# Replacements in a minibinder against an ABM domain-containing protein

The target was an ABM domain-containing protein from Pseudomonadota.

Target sequence: MTEAIEVTTFRLNGRSCAEFVAANADIDAWLRRQPGFLSRRIAERDDGTIVDVLIWASAEAGRNAAGGIMTEMGQSPVHTMIDQRTVDWTVAPVRHSIV

Starting binder sequence: MKTFEELAEMSPAELLEFMRNPEAYKSALKEEAKGKTAKGFERSFFEFMMKAMEKVKELEDEEDRKELKKNLARFFKAFLPIKEEMARREEEAQ

Backbone model:
């Protein structure tokens, strides 16, 4: 199956990137248990925008996990740290990769 | 046909019952998508999901909370192919 990239960009509600990363400890552990999880990178742009990038073994794996983040992990404080008005979420098949 | 605005006005118990029916919630996805861009539909969907998860917290019975969460996860899975098809059609129309 073709790998998929999941890119989410958003601003934080008065919280720092470091605080957001720390709040993701339980999310990271949950992600490692999800079928098809490969990697995650959280980056911060100059304007404070968070760029959260995940690589999945398939788009289906990413779709399943995205639903679980909203529901199974719905109690996570990360959801309230994100300014939901600013979220841009994209999932796309990987067409080229080098390591 | 229910829009996301109408679903958001439901009580937690009403939403629980509505979400038991895949035909009904798939119909609501299609109705909400009408006349919107893929990004507009996506925004409406995520706004609704946040409200729906608040209703989960309001249910007193733990088994009801689990059931609504499970069906909302299925709802999310049904949303994605609709949004992806909308985005593809937008690119083809350009």
């Amino acid at each position: 199956m073709t790998e998929a990239i999941e890119v989410t960009t958003f601003r934080l509600n008065g919280r720092s990137c470091a605080e957001f990363v720390a709040a993701n400890a339980d999310i990271d552990a949950w992600l490692r248990r999800q079928p098809g999880f490969l990697s995650r990178r959280i980056a911060e742009r100059d304007d404070g925008t968070i760029v959260d990038v995940l690589i999945w073994a398939s788009a289906e794996a990413g779709r399943n996990a995205a639903g679980g983040i909203m529901t199974e992990m719905g109690q996570s404080p990360v959801h309230t740290m994100i300014d939901q008005r600013t979220v841009d979420w994209t999932v796309a098949p990987v067409r080229h990769s080098i390591v | 046909m229910k829009t996301f605005e109408e679903l958001a006005e439901m009580s937690p118990a009403e939403l629980l019952e509505f979400m038991r029916n895949p035909e009904a919630y798939k119909s609501a996805l299609k109705e909400e998508a009408k006349g919107k861009t893929a990004k507009g539909f996506e925004r409406s969907f995520f706004e609704f999901m946040m409200k729906a998860m608040e209703k989960v917290k309001e249910l007193e019975d733990e088994e009801d909370r689990k059931e609504l969460k499970k069906n909302l996860a299925r709802f999310f899975k049904a949303f994605l192919p609709i949004k992806e098809e909308m985005a593809r059609r937008e690119e083809e129309a350009q």

Every structure and binding effect described here was predicted by computation, not measured.

## E42Q/R43Q/A73L

Modeling suggested that, with E42Q/R43Q/A73L, the binder gained affinity over the starting design. On binder helix 4, Gln42 lay against target Trp89 as glutamate had, while Gln43 settled against target Arg85, which arginine had only grazed. On helix 5, Leu73 reached target Gly67, whose lack of a side chain plausibly left room for it. Binder Phe46 also gained contact with target Val87. No single replacement could be credited, and the mutant became the running best.

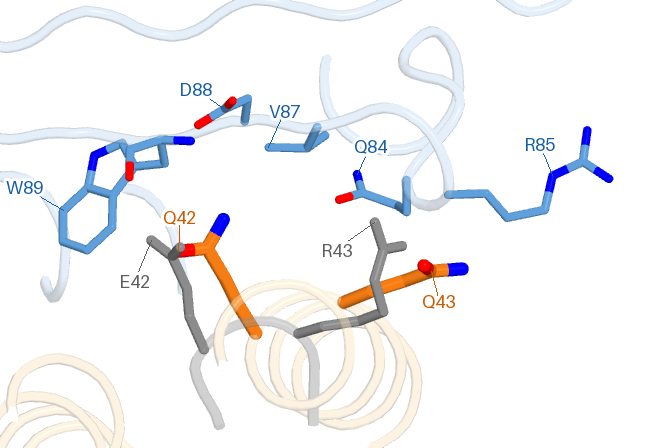
E42Q and R43Q near target Arg85 and Trp89, with old side chains gray, new ones orange and target residues blue. The close-ups each come from a single predicted structure, whose polar contacts are dashed; a bond that most other predictions lack is treated as absent in the text.

## Q43F/M53L/K69Q

The predicted outcome of Q43F/M53L/K69Q was a greatly destabilized complex. On binder helix 4, Phe43 added target Gln84 to its Arg85 contact, and Leu53 added target Met70 to Thr71. Gln69 on helix 5 drew closer to Thr71. Binder Lys83 gained a hydrogen bond to the backbone of target Trp89, but binder Phe46 left Met70. That hydrophobic loss may have outweighed the gains, and the mutant was dropped.

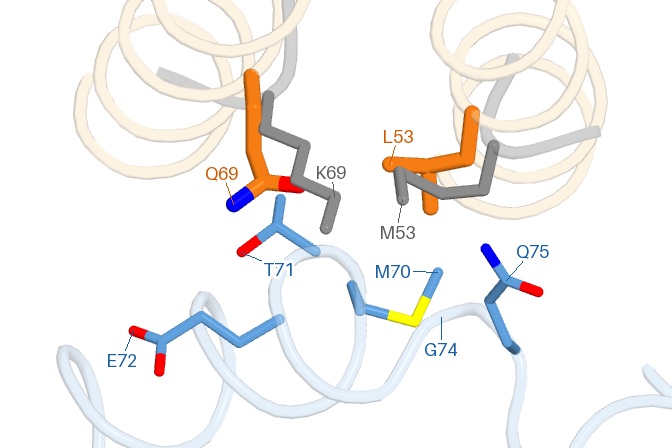
M53L and K69Q beside target Met70 and Thr71.

## K57R

Carrying K57R, the binder was expected to attach about as firmly as the running best. Arg57 on helix 4 kept lysine's charge and its contact with target Gln75, and added a hydrogen bond to the backbone of target Gly74. A bond to this loop may have been worth little more than one to water. Lysine stayed.

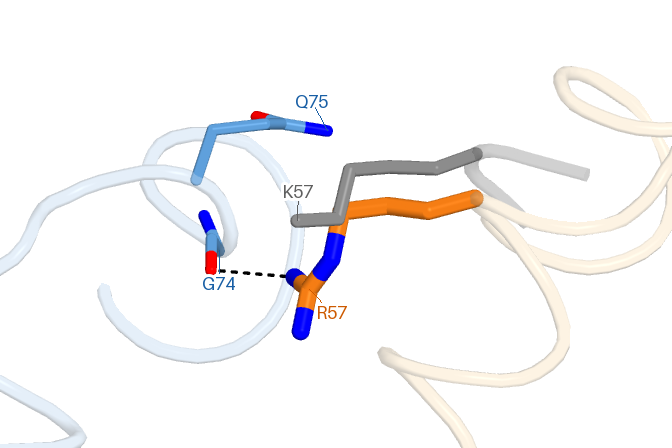
K57R beside target Gly74 and Gln75.

## E47N/F76L/K83F

The E47N/F76L/K83F mutant was predicted to bind far more weakly than the running best and was discarded. Binder Phe76 on helix 5 had covered target Ala66, Gly67 and Met70, whereas binder Glu47 and Lys83 had made only glancing contacts. The mutant could not be placed reliably on the target, so its contacts were unknown. Losing the broad aromatic ring was a plausible but unisolated cause.

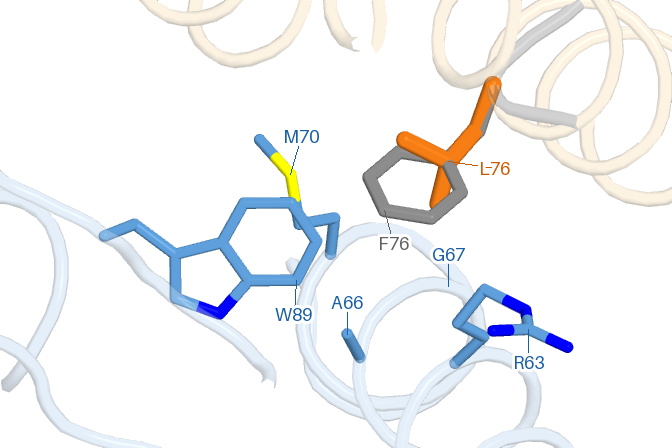
F76L, laid onto the earlier design's pose, near target Ala66, Gly67 and Met70.

## Q42N/K77R

Mutant Q42N/K77R behaved in the model as a severely compromised binder and was not kept. Binder Gln42 had rested on target Trp89, and Lys77 on binder helix 5 had just brushed target Asn64. No trustworthy arrangement of the new complex emerged. Asparagine may have been too short to reach Trp89, although the arginine could also have contributed.

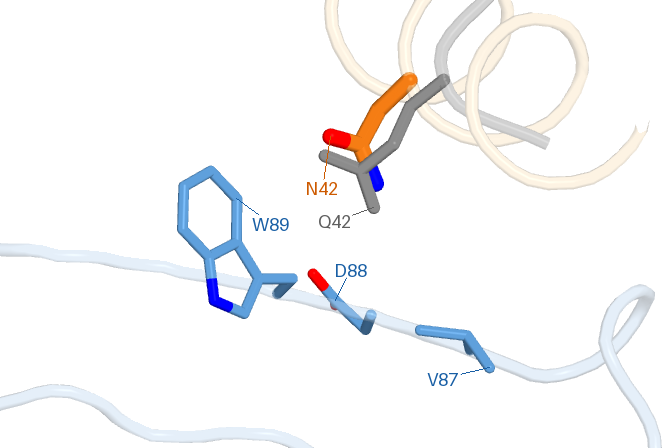
Q42N near target Val87, Asp88 and Trp89.

## F46M

Judged against the running best, F46M conferred diminished predicted binding. Phe46 on binder helix 4 had spanned target Met70, Val87 and Trp89, while methionine reached only Met70. Hydrophobicity alone therefore seemed insufficient: the wide, rigid ring probably served to bridge the target's helix and strand. Phenylalanine stayed.

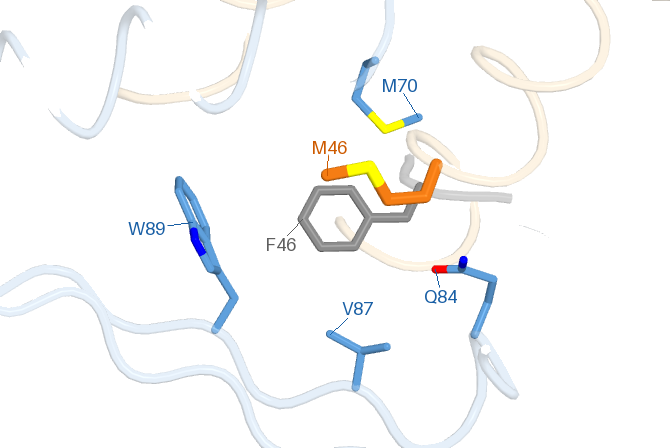
F46M among target Met70, Val87 and Trp89.

## F76Y

Modeling suggested that the binder gained affinity upon F76Y. Tyr76 preserved the ring's contacts with target Ala66, Gly67 and Met70 and added a hydrogen bond to the backbone of target Arg63. The hydroxyl apparently supplied a polar anchor without disturbing the fit. A salt bridge also appeared between binder Lys39 and target Asp88. The replacement was carried forward.

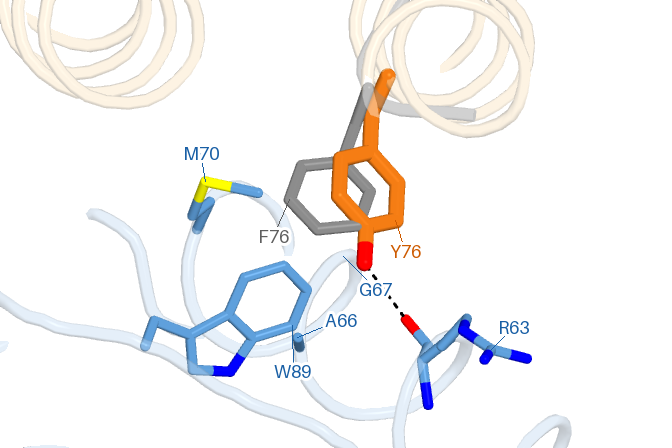
F76Y with target Arg63, Ala66, Gly67 and Met70.

## E58K

The computed outcome of E58K was a complex of essentially unchanged stability. Neither residue at this position on binder helix 4 made lasting contact with the target, which probably explained why a charge reversal was tolerated. Glutamate was retained.

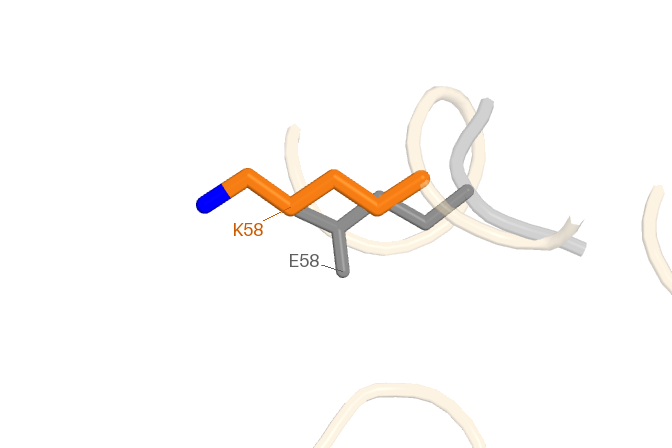
E58K, with no target residue near enough to be drawn.

## K69D/L80W

Carrying K69D/L80W, the binder was expected to attach much less firmly, so the running best stood. On binder helix 5, Asp69 moved against target Thr71, and Trp80 met target Arg63 and Trp89 as leucine had. However, binder Lys39 lost its salt bridge, binder Gln42 left Trp89, and binder Met53 shifted from Thr71 to other target residues. The bulky indole may have unsettled the interface, though its effect was not separated from the charge reversal.

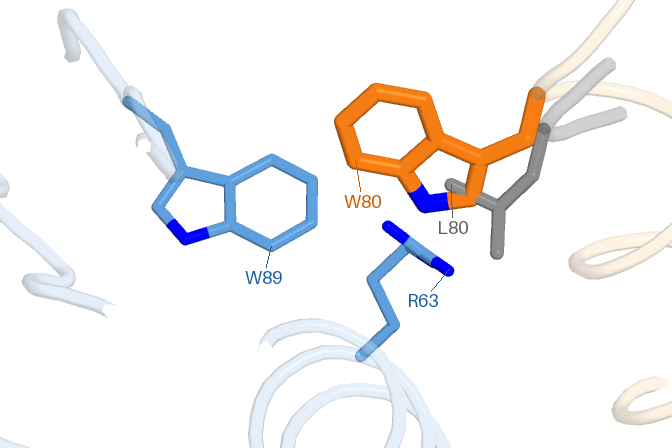
L80W beside target Arg63 and Trp89.

## F46I/M50H

The F46I/M50H mutant was predicted to show far weaker binding than the running best and was dropped. Binder Ile46 gave up target Met70 and Trp89 and only skimmed Gln84. His50, also on helix 4, kept methionine's contact with target Gln84, hydrogen-bonded to it and reached target His79. Given the F46M result, losing the ring at position 46 seemed the likelier cause.

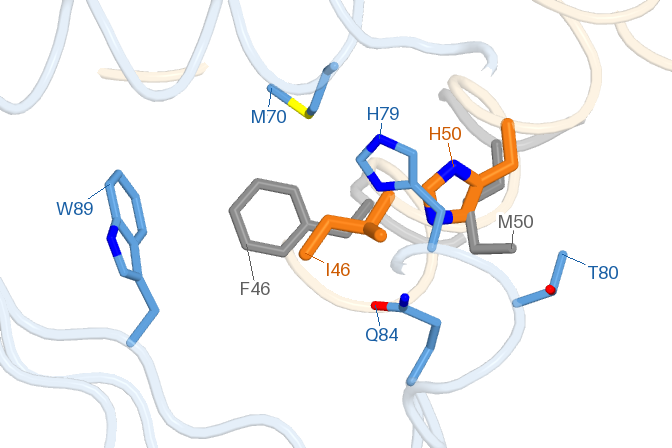
F46I and M50H with target Met70, His79, Gln84 and Trp89.

## E47V

Mutant E47V behaved in the model as an improved binder and became the running best. Glutamate on binder helix 4 had hardly reached target Gln84 and Arg85, whereas valine nestled against both. A compact nonpolar group may have suited the aliphatic stems of these polar residues better than a charge did. Binder Gln43 also gained a hydrogen bond to the backbone of target Val87.

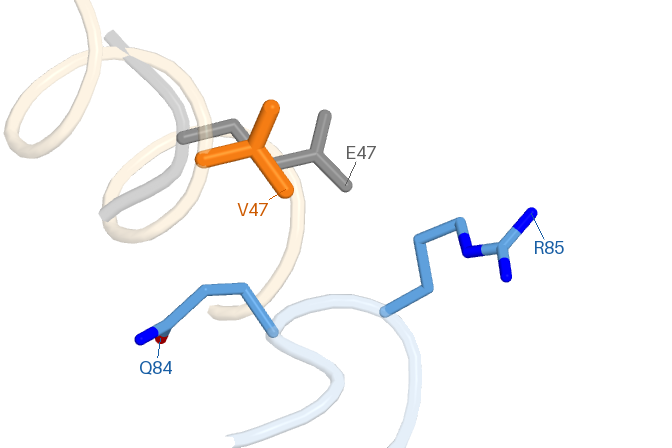
E47V beside target Gln84 and Arg85.

## Q43R/F79W

Against the running best, Q43R/F79W conferred improved predicted binding, and both replacements were kept. The restored binder Arg43 retained glutamine's hydrogen bonds to the backbone of target Arg85 and Val87 and added one to Thr86. On binder helix 5, Trp79 reached target Trp89, where phenylalanine had made no persistent contact. Binder Gln42 lost a hydrogen bond to the Trp89 backbone. Either of the larger side chains could have supplied the gain.

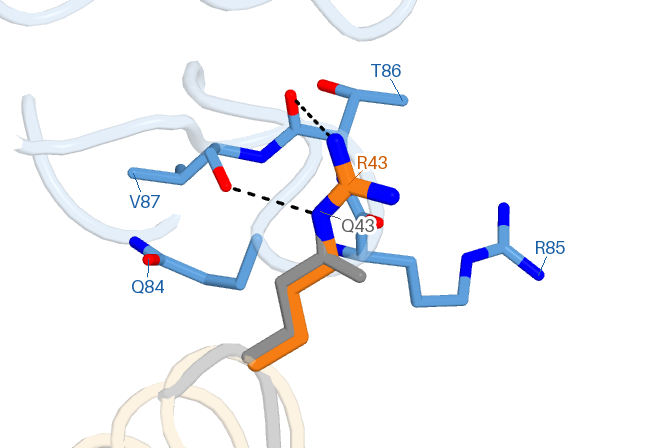
Q43R with target Arg85, Thr86 and Val87.

## E31S/M50Y

Modeling indicated that affinity rose with E31S/M50Y, and both replacements were carried forward. Binder position 31, on helix 3, had no stable target contact before or after. Binder Tyr50 kept methionine's contacts with target Thr80 and Gln84 and extended to His79. Binder Arg43 exchanged its bond to target Thr86 for a salt bridge with target Asp88. The tyrosine's broader face was the likelier contributor, although it was not tested alone.

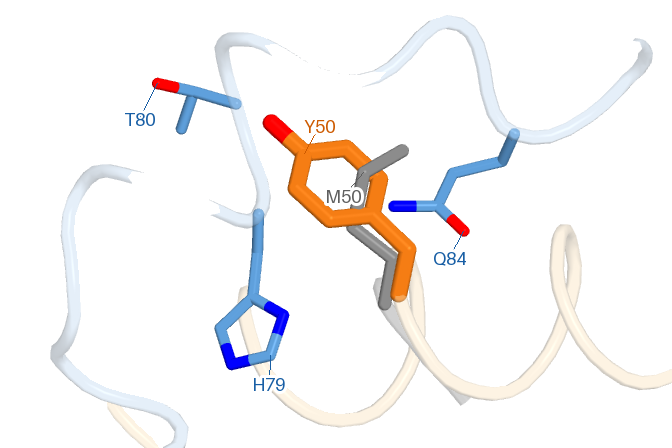
M50Y beside target His79, Thr80 and Gln84.

## Y50I/Y76F/M86L

The predicted outcome of Y50I/Y76F/M86L was a much less stable complex, and the mutant was set aside. Binder Ile50 traded target Thr80 for Met70, while binder Phe76 lost the hydrogen bond to target Arg63. Binder Phe45, Phe46 and Phe76 all came away from Met70. Binder position 86 remained outside the interface. The earlier F76Y result suggested that removing the hydroxyl caused part of the loss.

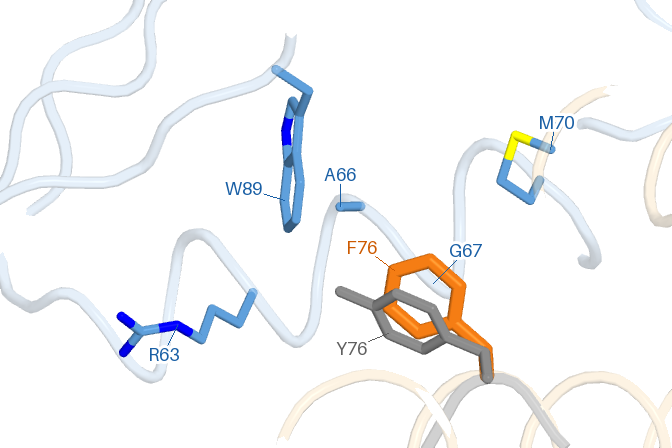
Y76F with target Arg63, Ala66, Gly67 and Met70.

## K39R/L80E

With K39R/L80E, the binder was expected to hold the target far less firmly, and neither replacement was kept. Binder Arg39 on helix 4 formed a salt bridge with target Asp88, which lysine by then only grazed. Binder Glu80 formed another with target Arg63 but lacked leucine's contact with target Trp89, and binder Glu84 lost its own bridge to Arg63. The new glutamate probably just displaced an existing partner while sacrificing hydrophobic contact.

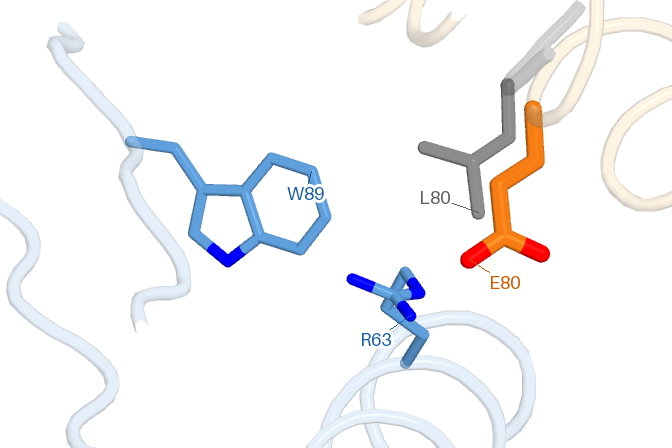
L80E beside target Arg63 and Trp89.

## K39N/K69R/L73K

The K39N/K69R/L73K mutant was computed to bind much more weakly than the running best and was discarded. Binder Asn39 hydrogen-bonded to target Asp88, binder Arg69 loosened from target Thr71, and binder Lys73 left target Gly67 for a salt bridge with target Glu72. Binder Tyr50 also lost target Thr80. The new polar bonds apparently could not repay the loss of close fit.

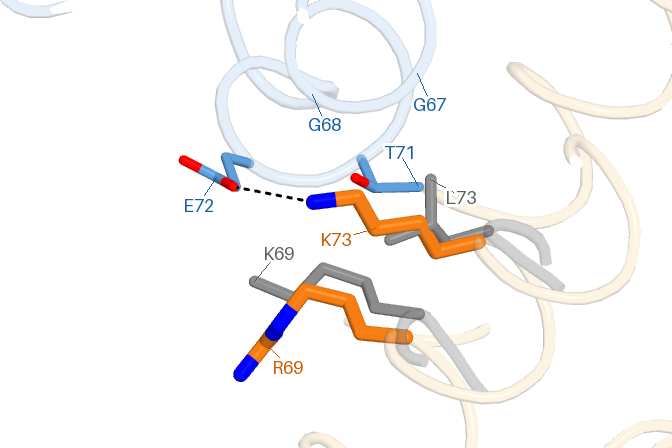
L73K and K69R near target Gly67, Thr71 and Glu72.

## L80Q

Mutant L80Q behaved in the model as a badly compromised binder, so leucine stayed. Binder Gln80 still touched target Arg63 but no longer Trp89. Binder Arg43 also lost its salt bridge to target Asp88, and binder Phe45 left target Met70. Together with the tryptophan and glutamate mutants, this lone replacement suggested that the position needed both nonpolar character and moderate size.

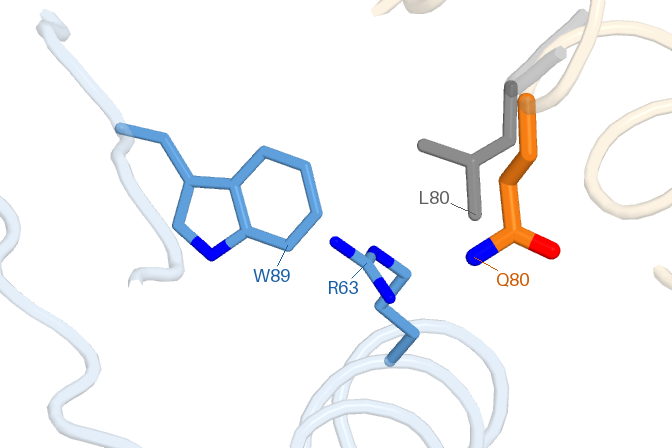
L80Q beside target Arg63 and Trp89.

## E31S/E42Q/E47V/M50Y/A73L/F76Y/F79W

The best design overall was the one reached with E31S/M50Y. It carried E31S/E42Q/E47V/M50Y/A73L/F76Y/F79W, with position 43 back at its original arginine. It was predicted to bind far better than the start, and its interface was modeled with confidence.

Final binder sequence: MKTFEELAEMSPAELLEFMRNPEAYKSALKSEAKGKTAKGFQRSFFVFMYKAMEKVKELEDEEDRKELKKNLLRFYKAWLPIKEEMARREEEAQ

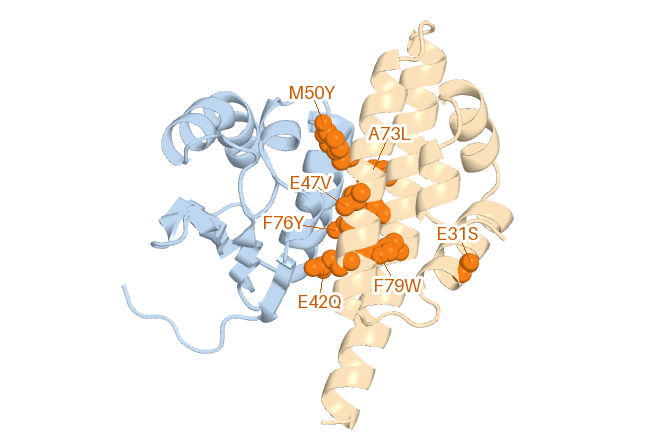
The final complex, with the target pale blue, the binder pale orange and side chains that differ from the start as orange spheres.

## What the predictions favored

The predictions favored a hydrophobic face on binder helices 4 and 5 covering target Met70 and Trp89. Binder Phe46 bridged the two, supported by binder Phe45 and Met49 at Met70 and by binder Gln42, Trp79 and Leu80 at Trp89. Single replacements gave the clearest support for an aromatic ring at binder position 46, a small nonpolar residue at 47, tyrosine at 76 and a medium-sized hydrophobic residue at 80.

Binder Gln42, Tyr50, Leu73 and Trp79 were favored only in combinations. Polar anchoring came from binder Arg43 at target Val87 and Asp88, and from binder Tyr76 and Glu84 at target Arg63.

The predictions argued against removing the ring at binder position 46, losing the hydroxyl at 76, or making 80 polar. Less certainly, they disfavored extra bulk at 80, a shorter side chain at 42 and a charge at 73. New salt bridges did not rescue predicted binding in mutants that gave up nonpolar contacts.